The target is a helix-turn-helix transcriptional regulator from Bacteroidota.

Target sequence: MSAQLGNLEETILLLILILKDDDAYGVSIADAYLEKMNKTISIPAVHTVLKRLEDKGLVKSVLGDASPVRGGKRKRIYTVSKLGLSALNESKESRMMLWNMVPATSILK

Starting nanobody, numbered sequentially along the chain: QVQLVESGGGLVQAEGSLRLSCLVSGDASDALYTGWYRQAPGKQREFVARIIGDILTNYADSVRGRFTISKDNSKKTLYLQMGSLQPEDTAVYYCRLIADEIYWGQGTQVTVSS

Computed backbone of the complex, before any changes:
């Protein structure tokens, strides 16, 4: 399979799955990136990756419910598609296969 | 064009159990994200549990360990098994499905008495 994920694409897909509810949008993804990766990413950069993922069919987006805190503005929320879940699983399995081939004495010290 | 109908609510004593069902009708074959939300009197609707596809589950901290979400694709039904119920779990419970739009059911009342 040639579902090739860049590192940032894979990270963003995982962060969408890590967010507890349906609040995967530009700001929340950027906040999760900082919290989990201990690095910053700009909101425009998040949207660039989300656009690429959406063009590949790996995520979908819909307008969320109106937020009473945000004056009724709706956020565009992102979800991982079935193809996106498959791409993540393939990436995980491929990496696990290579790790299993690494001799245990090579990485303990 | 998707409709969601909740059932299984009712009155139950503290520490009791209930199982909620959400029947999905219409064209929802590509929907991966399904879940449960609840709204107590005077509060905003809050997240309870979500299942993505058939296996990836998330729970609100307040229900983790007590509630279990599952689904039966052959019956087009989403379930919420609620155990160790407490009075603070009293709310209207809604199912939610994300497909081409966000769809909500009309809700089912759960009342937990002490």
């Amino acid at each position: 399979m040639s579902a090739q994920l860049g590192n940032l694409e894979e990270t963003i897909l995982l962060l969408i799955l890590i967010l507890k509810d349906d609040d995967a949008y530009g700001v929340s993804i950027a906040d999760a990136y900082l919290e989990k990766m201990n690095k910053t990413i700009s909101i425009p950069a998040v949207h660039t990756v989300l656009k690429r993922l959406e063009d590949k069919g790996l995520v979908k987006s819909v307008l969320g419910d109106a937020s009473p805190v945000r004056g009724g503005k709706r956020k565009r929320i992102y979800t991982v598609s079935k193809l996106g879940l498959s791409a993540l699983n393939e990436s995980k399995e491929s990496r696990m296969m290579l790790w299993n081939m690494v001799p245990a004495t090579s990485i303990l010290k | 064009q998707v409709q969601l109908v909740e059932s299984g609510g009712g009155l139950v004593q503290a520490e009791g159990s209930l199982r909620l069902s959400c029947l999905v009708s219409g064209d929802a074959s590509d929907a991966l994200y399904t879940g449960w939300y609840r709204q107590a009197p005077g509060k905003q609707r809050e997240f309870v549990a979500r299942i993505i596809g058939d296996i990836l589950t998330n729970y609100a901290d307040s229900v983790r360990g007590r509630f279990t979400i599952s689904k039966d694709n052959s019956k087009k039904t989403l379930y919420l098994q609620m155990g160790s119920l407490q009075p603070e779990d009293t709310a209207v419970y809604y199912c939610r499905l994300i497909a081409d739009e966000i769809y909500w059911g009309q809700g089912t009342q759960v009342t937990v008495s002490s």

Every structure and binding outcome here is a computed prediction, and none has been measured.

Does changing the binder's tyrosine 33 to lysine and alanine 99 to leucine enhance predicted affinity? Tyr33, in CDR1, lies against target Thr79 and Val80 and hydrogen-bonds to the Val80 backbone, while Ala99, in CDR3, grazes target Val62.

No, it is greatly diminished, and the starting sequence remains the working design. The variant cannot be placed reliably on the target. A positive charge may be unwelcome on this uncharged stretch of strand, but the pair does not separate the two effects.

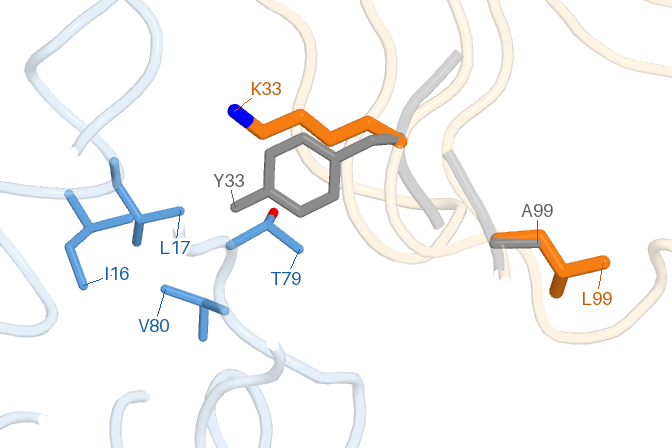
Tyrosine 33 to lysine and alanine 99 to leucine near target Thr79 and Val80, with old side chains gray, new ones orange and target residues blue. Only one of the repeated predictions is pictured each time, with dashes for its possible hydrogen bonds; some don't hold up in repeat predictions, and the text doesn't count them.

Is isoleucine 55 to leucine one to keep or toss? This CDR2 residue has no lasting contact with the target.

Either would do, as predicted binding is essentially unaffected, and Ile55 stays. Leucine makes no lasting contact either, so rearranging the branches of this side chain probably matters little.

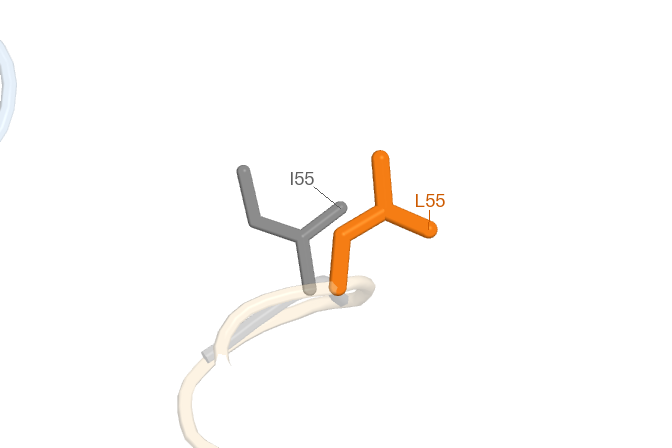
Isoleucine 55 to leucine, with no target residue near enough to draw.

How does a variant with aspartate 30 to lysine and leucine 56 to glycine compare with the working design? Asp30, in CDR1, forms a salt bridge with target Lys60, and Leu56, in CDR2, rests on target Leu17.

It is predicted to underperform and is dropped. Neither new residue holds on to the target, and binder Asp61 ends up near the like charge of target Asp21. Reversing a paired charge and removing a hydrophobic side chain could each be costly, and new contacts from binder Tyr37 and Ile55 apparently do not compensate.

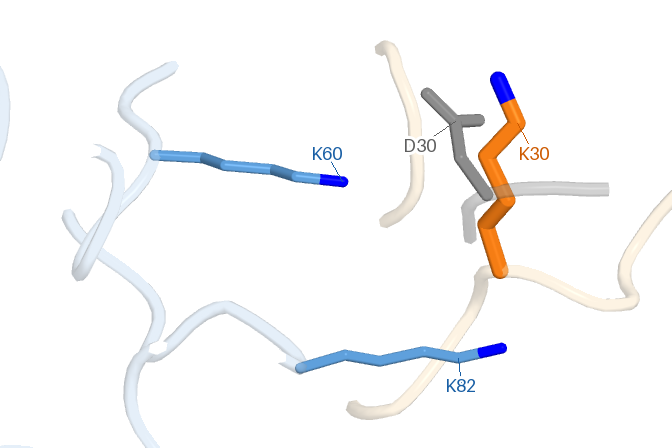
Aspartate 30 to lysine, shown with target Lys60 and Lys82.

Are leucine 56 to arginine and tyrosine 59 to asparagine, taken together, beneficial, detrimental or neutral? Both lie in CDR2, where Leu56 covers target Leu17 and Tyr59 just reaches target Lys20.

Detrimental, according to the prediction, so neither is retained. Arg56 only skims target Leu17 and Ile18, Asn59 skims Lys20 and Asp21, and binder Asp61 again approaches target Asp21. Both variants lacking Leu56 fare worse, suggesting that this greasy patch of helix prefers a hydrophobic partner, although each carries a second replacement.

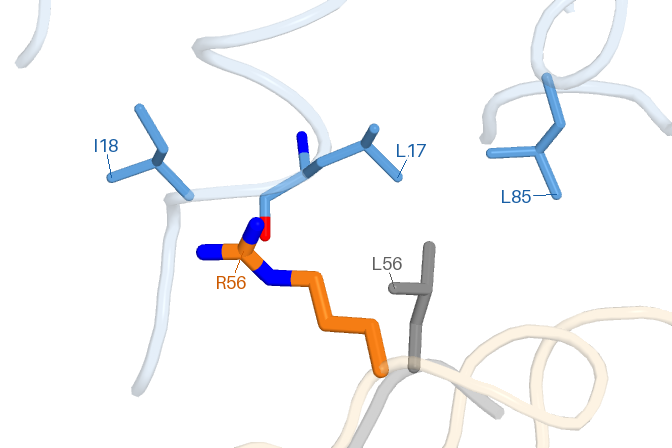
Leucine 56 to arginine beside target Leu17, Ile18 and Leu85.

Does isoleucine 102 to valine affect how the nanobody binds? Ile102, in CDR3, sits against target Val62 and Gly64.

It seems to: predicted binding improves, and this variant becomes the working design. The shorter valine makes only light contact with target residues 62 to 65 and Ile77. Binder Arg96 gains a salt bridge to target Asp65, and the Tyr59 backbone gains a hydrogen bond to target Lys20, though Tyr33 slips off Val80. Removing a little bulk may let CDR3 settle into a better position for charge pairing.

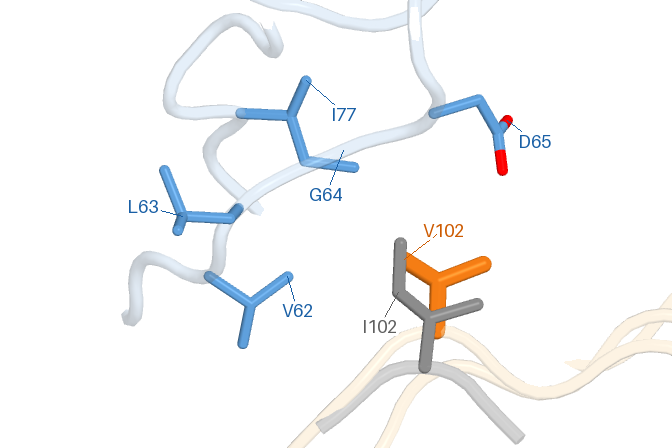
Isoleucine 102 to valine among target Val62, Leu63, Gly64, Asp65 and Ile77.

Does glycine 53 to alanine give higher predicted affinity than the working design? Gly53, in CDR2, has no side chain and no persistent contact with the target.

Yes, it is enhanced, and Ala53 is carried forward. The new methyl group meets target Lys82, and neighboring binder Ile55 now nestles against Lys82 and Leu85. Binder Leu32 shifts from Lys82 to Lys60, while Tyr33 loses its hydrogen bond and Asn58 loosens from target Lys20. Alanine probably adds a small nonpolar contact with the lysine's hydrocarbon stem, and may also stiffen the loop.

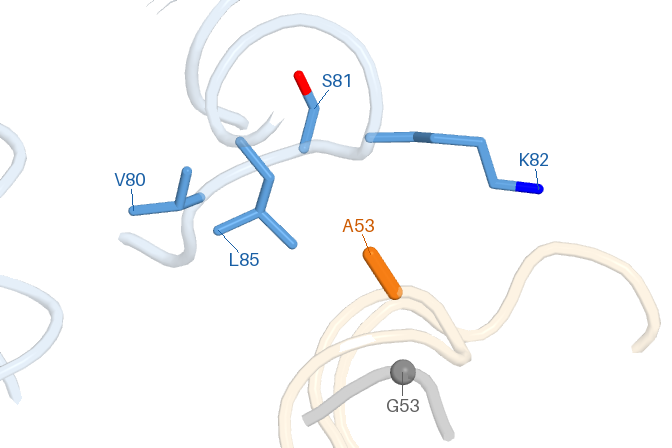
Glycine 53 to alanine next to target Val80, Ser81, Lys82 and Leu85.

Should arginine 50 to tyrosine with aspartate 100 to leucine be kept or tossed? Arg50, in CDR2, hydrogen-bonds to the backbone of target Leu17 and Leu19 and lies along Lys20. Asp100, in CDR3, brushes target Val62.

Toss them, because predicted binding worsens sharply and no dependable bound structure emerges. A rigid ring is unlikely to reproduce the reach of arginine at the end of this target helix. Arg50 has more contacts to lose, making it the likelier cause, but Leu100 cannot be cleared.

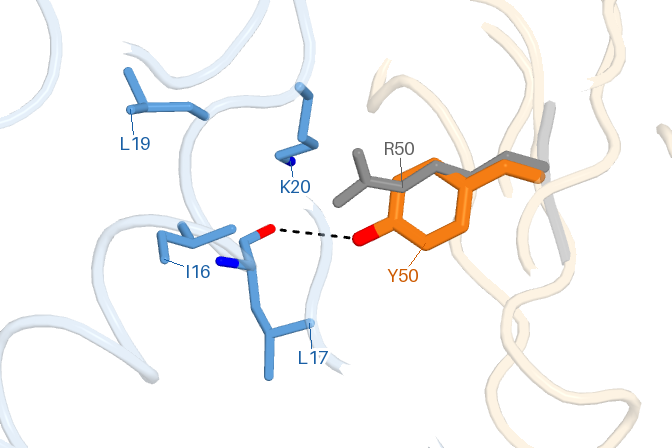
Arginine 50 to tyrosine near target Ile16, Leu17, Leu19 and Lys20.

How does arginine 96 to threonine measure up against the working design? Arg96, in CDR3, forms salt bridges with target Asp23 and Asp65.

It is predicted to underperform by a wide margin, so Arg96 stays. The variant finds no convincing position on the target. Threonine is short and neutral, so it presumably cannot link the two acidic loops. As the only replacement here, it marks Arg96 as a likely anchor.

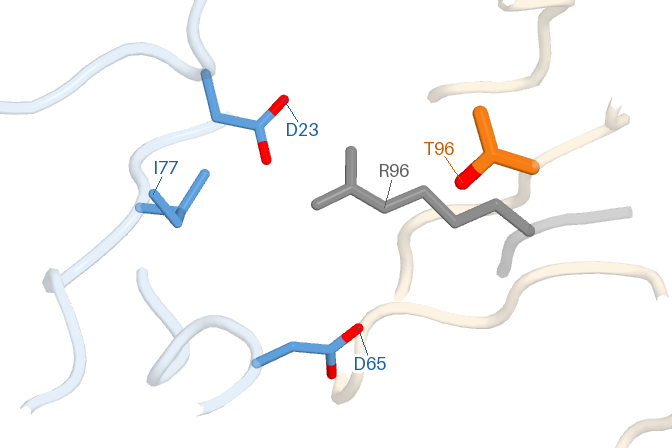
Arginine 96 to threonine, shown with target Asp23, Asp65 and Ile77.

Which label fits arginine 50 to alanine plus isoleucine 52 to phenylalanine: beneficial, detrimental or neutral? Arg50 engages target Leu17, Leu19 and Lys20, while Ile52, also in CDR2, lightly touches target Leu17, Val80 and Leu85.

Strongly detrimental in the prediction, and the pair is discarded. The modelled complex is too uncertain for its contacts to be read. Alanine removes nearly all of the arginine side chain, and phenylalanine may crowd the neighboring hydrophobic patch. Either or both could be responsible.

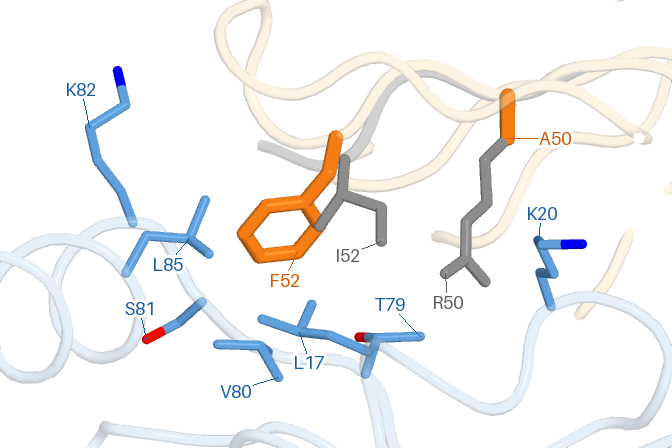
Arginine 50 to alanine and isoleucine 52 to phenylalanine, overlaid on the working design's pose near target Leu17, Lys20, Val80 and Leu85.

Do tyrosine 33 to glutamine and asparagine 58 to glutamine make a difference? Tyr33 now leans on target Thr79 alone, and Asn58, in CDR2, sits at the fringe of target Leu17 and Lys20.

They seem to: predicted binding improves, and both enter the working design. Gln33 hydrogen-bonds to Thr79, while Gln58 hydrogen-bonds to the Leu17 backbone and lies against Lys20. Binder Arg50 gives up its backbone hydrogen bonds, but framework Asp61 gains a salt bridge with target Lys20 and Phe47 meets target Asp21. A neutral amide plausibly suits the threonine hydroxyl, and the extra carbon at 58 may supply needed reach, though the credit cannot be divided.

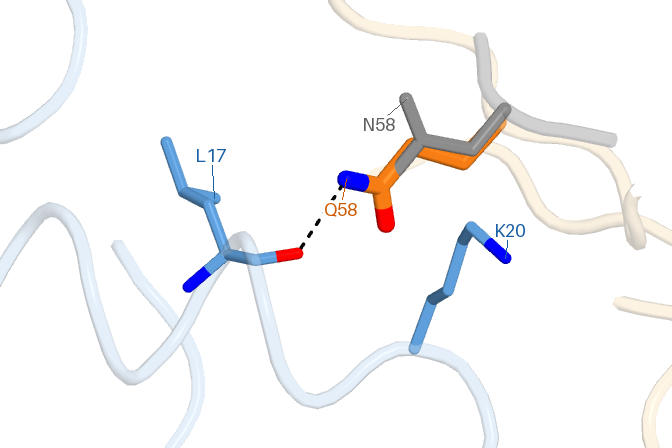
Asparagine 58 to glutamine beside target Leu17 and Lys20.

Is predicted affinity enhanced by arginine 50 to leucine? In the present working design, Arg50 simply lies alongside target Lys20.

No, it is diminished, and arginine is retained. Leucine still contacts Lys20, and the backbone of binder Phe47 gains a hydrogen bond to target Asp21, but the salt bridge from binder Asp61 to Lys20 disappears. Arg50 may help organize the surrounding polar contacts in a way that nonpolar contact alone cannot.

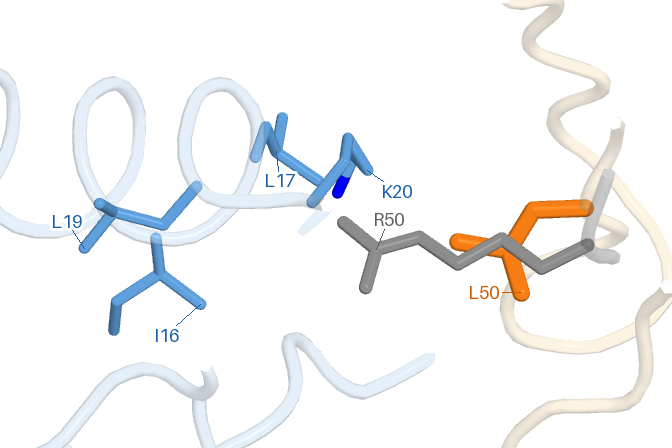
Arginine 50 to leucine, shown with target Ile16, Leu17, Leu19 and Lys20.

Is isoleucine 55 to leucine worth keeping in this setting? Unlike in the starting design, Ile55 now rests against target Lys82 and Leu85.

It could go either way, with predicted binding about the same, so Ile55 remains. Leucine preserves both contacts. This spot on the helix seems to accept either shape of a medium-sized hydrophobic side chain.

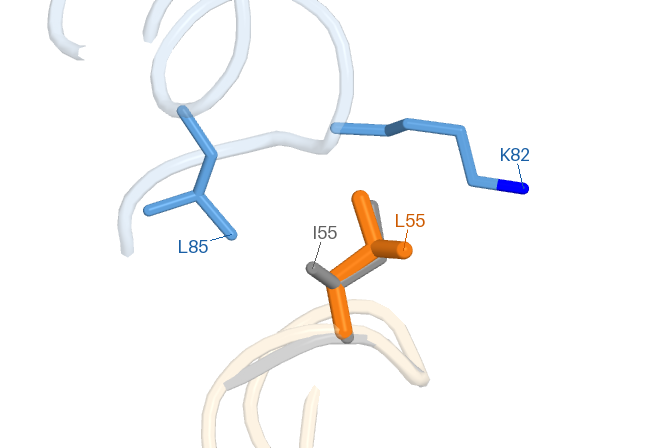
Isoleucine 55 to leucine against target Lys82 and Leu85.

How does arginine 50 to glutamate fare against the working design? The replacement reverses the charge of a side chain that runs beside target Lys20.

It is predicted to underperform and is set aside. Glu50 does form a salt bridge with Lys20, and binder Tyr37 and Phe47 gain hydrogen bonds to the same target loop. However, binder Gln58 loses its contact with Lys20, Phe47 no longer rests on Asp21, and Ile55 leaves Lys82. The new charge pair apparently fails to repay the disturbance around it.

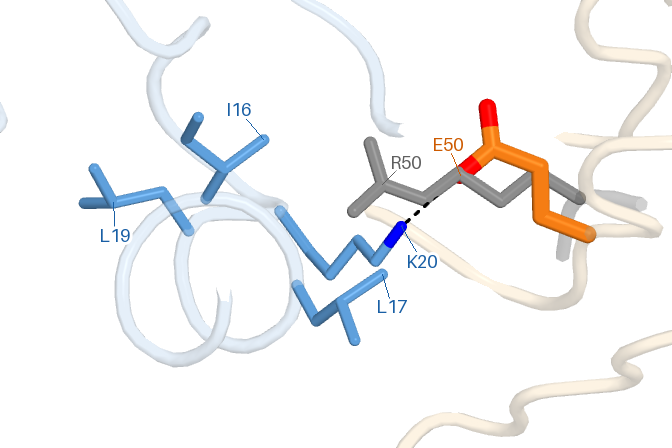
Arginine 50 to glutamate near target Leu17, Leu19 and Lys20.

Is arginine 50 to tryptophan, combined with isoleucine 55 to aspartate, beneficial, detrimental or neutral? Arg50 flanks target Lys20, and Ile55 covers target Lys82 and Leu85.

The prediction is severely detrimental, and neither replacement is adopted. Trp50 still meets Lys20, but binder Asp61 loses its salt bridge to that lysine. Asp55 keeps only the contact with Leu85, placing a charge against a hydrophobic side chain without pairing with Lys82. That mismatch may compound the cost of losing Arg50.

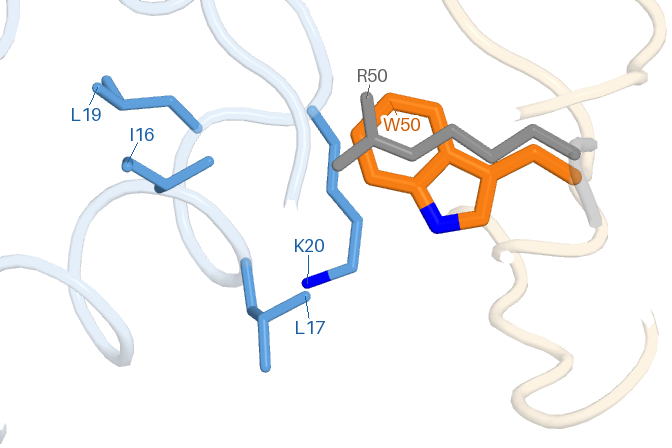
Arginine 50 to tryptophan, shown with target Ile16, Leu17, Leu19 and Lys20.

Does alanine 28 to threonine alter binding? Ala28 is in CDR1 and makes no regular contact with the target.

It does not appear to in the prediction, and the working design keeps alanine. Threonine also stays clear of the target, so its added hydroxyl probably has nothing there to engage.

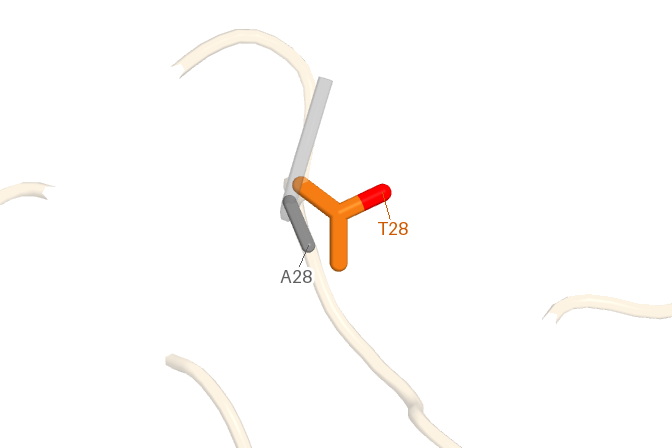
Alanine 28 to threonine, with no target residue within drawing range.

Do isoleucine 55 to leucine and alanine 99 to leucine together raise predicted affinity? Ile55 contacts target Lys82 and Leu85, and Ala99 grazes target Val62.

No, it is comparable, and the variant is not taken forward. Leu55 keeps the same partners, and Leu99 remains at the edge of Val62. Binder Gln33 settles closer to target Thr79, while Gln58 eases off Lys20. Since Leu99 is tolerated here, Lys33 becomes the likelier cause of the first variant's poor showing, although the surrounding sequence has changed.

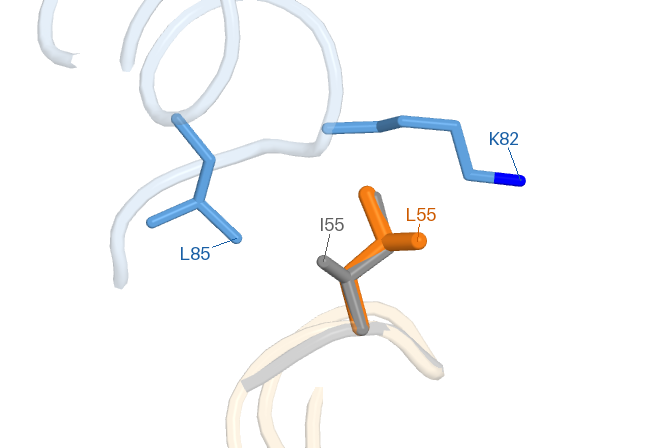
Isoleucine 55 to leucine, shown with target Lys82 and Leu85.

Are aspartate 100 to asparagine and glutamate 101 to arginine worth keeping? Both CDR3 residues make only glancing contact with target Val62.

Either choice serves, since predicted binding hardly moves, and the working design stands. Asn100 and Arg101 touch Val62 just as lightly. That so large a shift in charge matters so little suggests these side chains face mostly solvent.

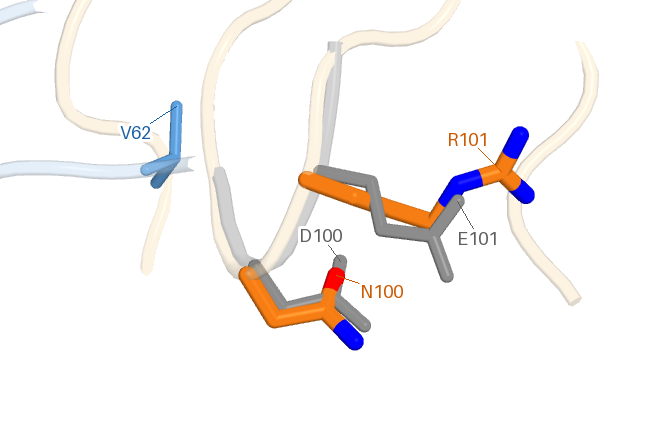
Aspartate 100 to asparagine and glutamate 101 to arginine near target Val62.

The best design overall carries tyrosine 33 to glutamine, glycine 53 to alanine, asparagine 58 to glutamine and isoleucine 102 to valine. It is predicted to bind far better than the start, with a confidently modelled interface.

Final sequence: QVQLVESGGGLVQAEGSLRLSCLVSGDASDALQTGWYRQAPGKQREFVARIIADILTQYADSVRGRFTISKDNSKKTLYLQMGSLQPEDTAVYYCRLIADEVYWGQGTQVTVSS

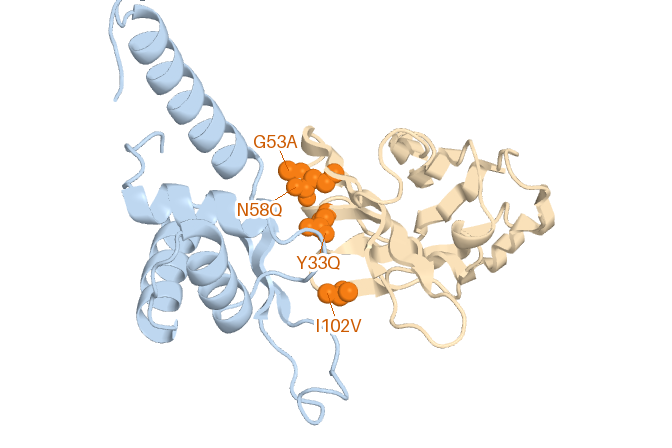
The whole final complex, with the target pale blue, the binder pale orange and side chains that differ from the start as orange spheres.

For this target, the predictions favor arginine at binder position 96, facing the acidic loops and paired with target Asp23, while framework Trp104 hydrogen-bonds to target Asp65. They also favor Arg50 within a cluster around target Lys20 that includes Phe47, Gln58 and the negatively charged Asp61.

The target's helices seem to want nonpolar partners: a small alanine at binder position 53 against Lys82, isoleucine or leucine at 55 over Lys82 and Leu85, and leucine at 56 over Leu17 and Leu85. Along the target's strands, binder Leu32 covers Lys60 and Thr79, Ile98 meets Val62, and valine is preferred to isoleucine at 102. Glutamines at 33 and 58, favored as a pair, supply hydrogen bonds to target Thr79 and the Leu17 backbone.

The predictions argue against replacing Arg96 or Arg50, even to gain a salt bridge. Less firmly, because these replacements came in pairs, they discourage lysine at 30 or 33, phenylalanine at 52, aspartate at 55, and glycine or arginine at 56. Binder positions 28 and 99 to 101 appear tolerant, but the replacements tried there offer no predicted gain.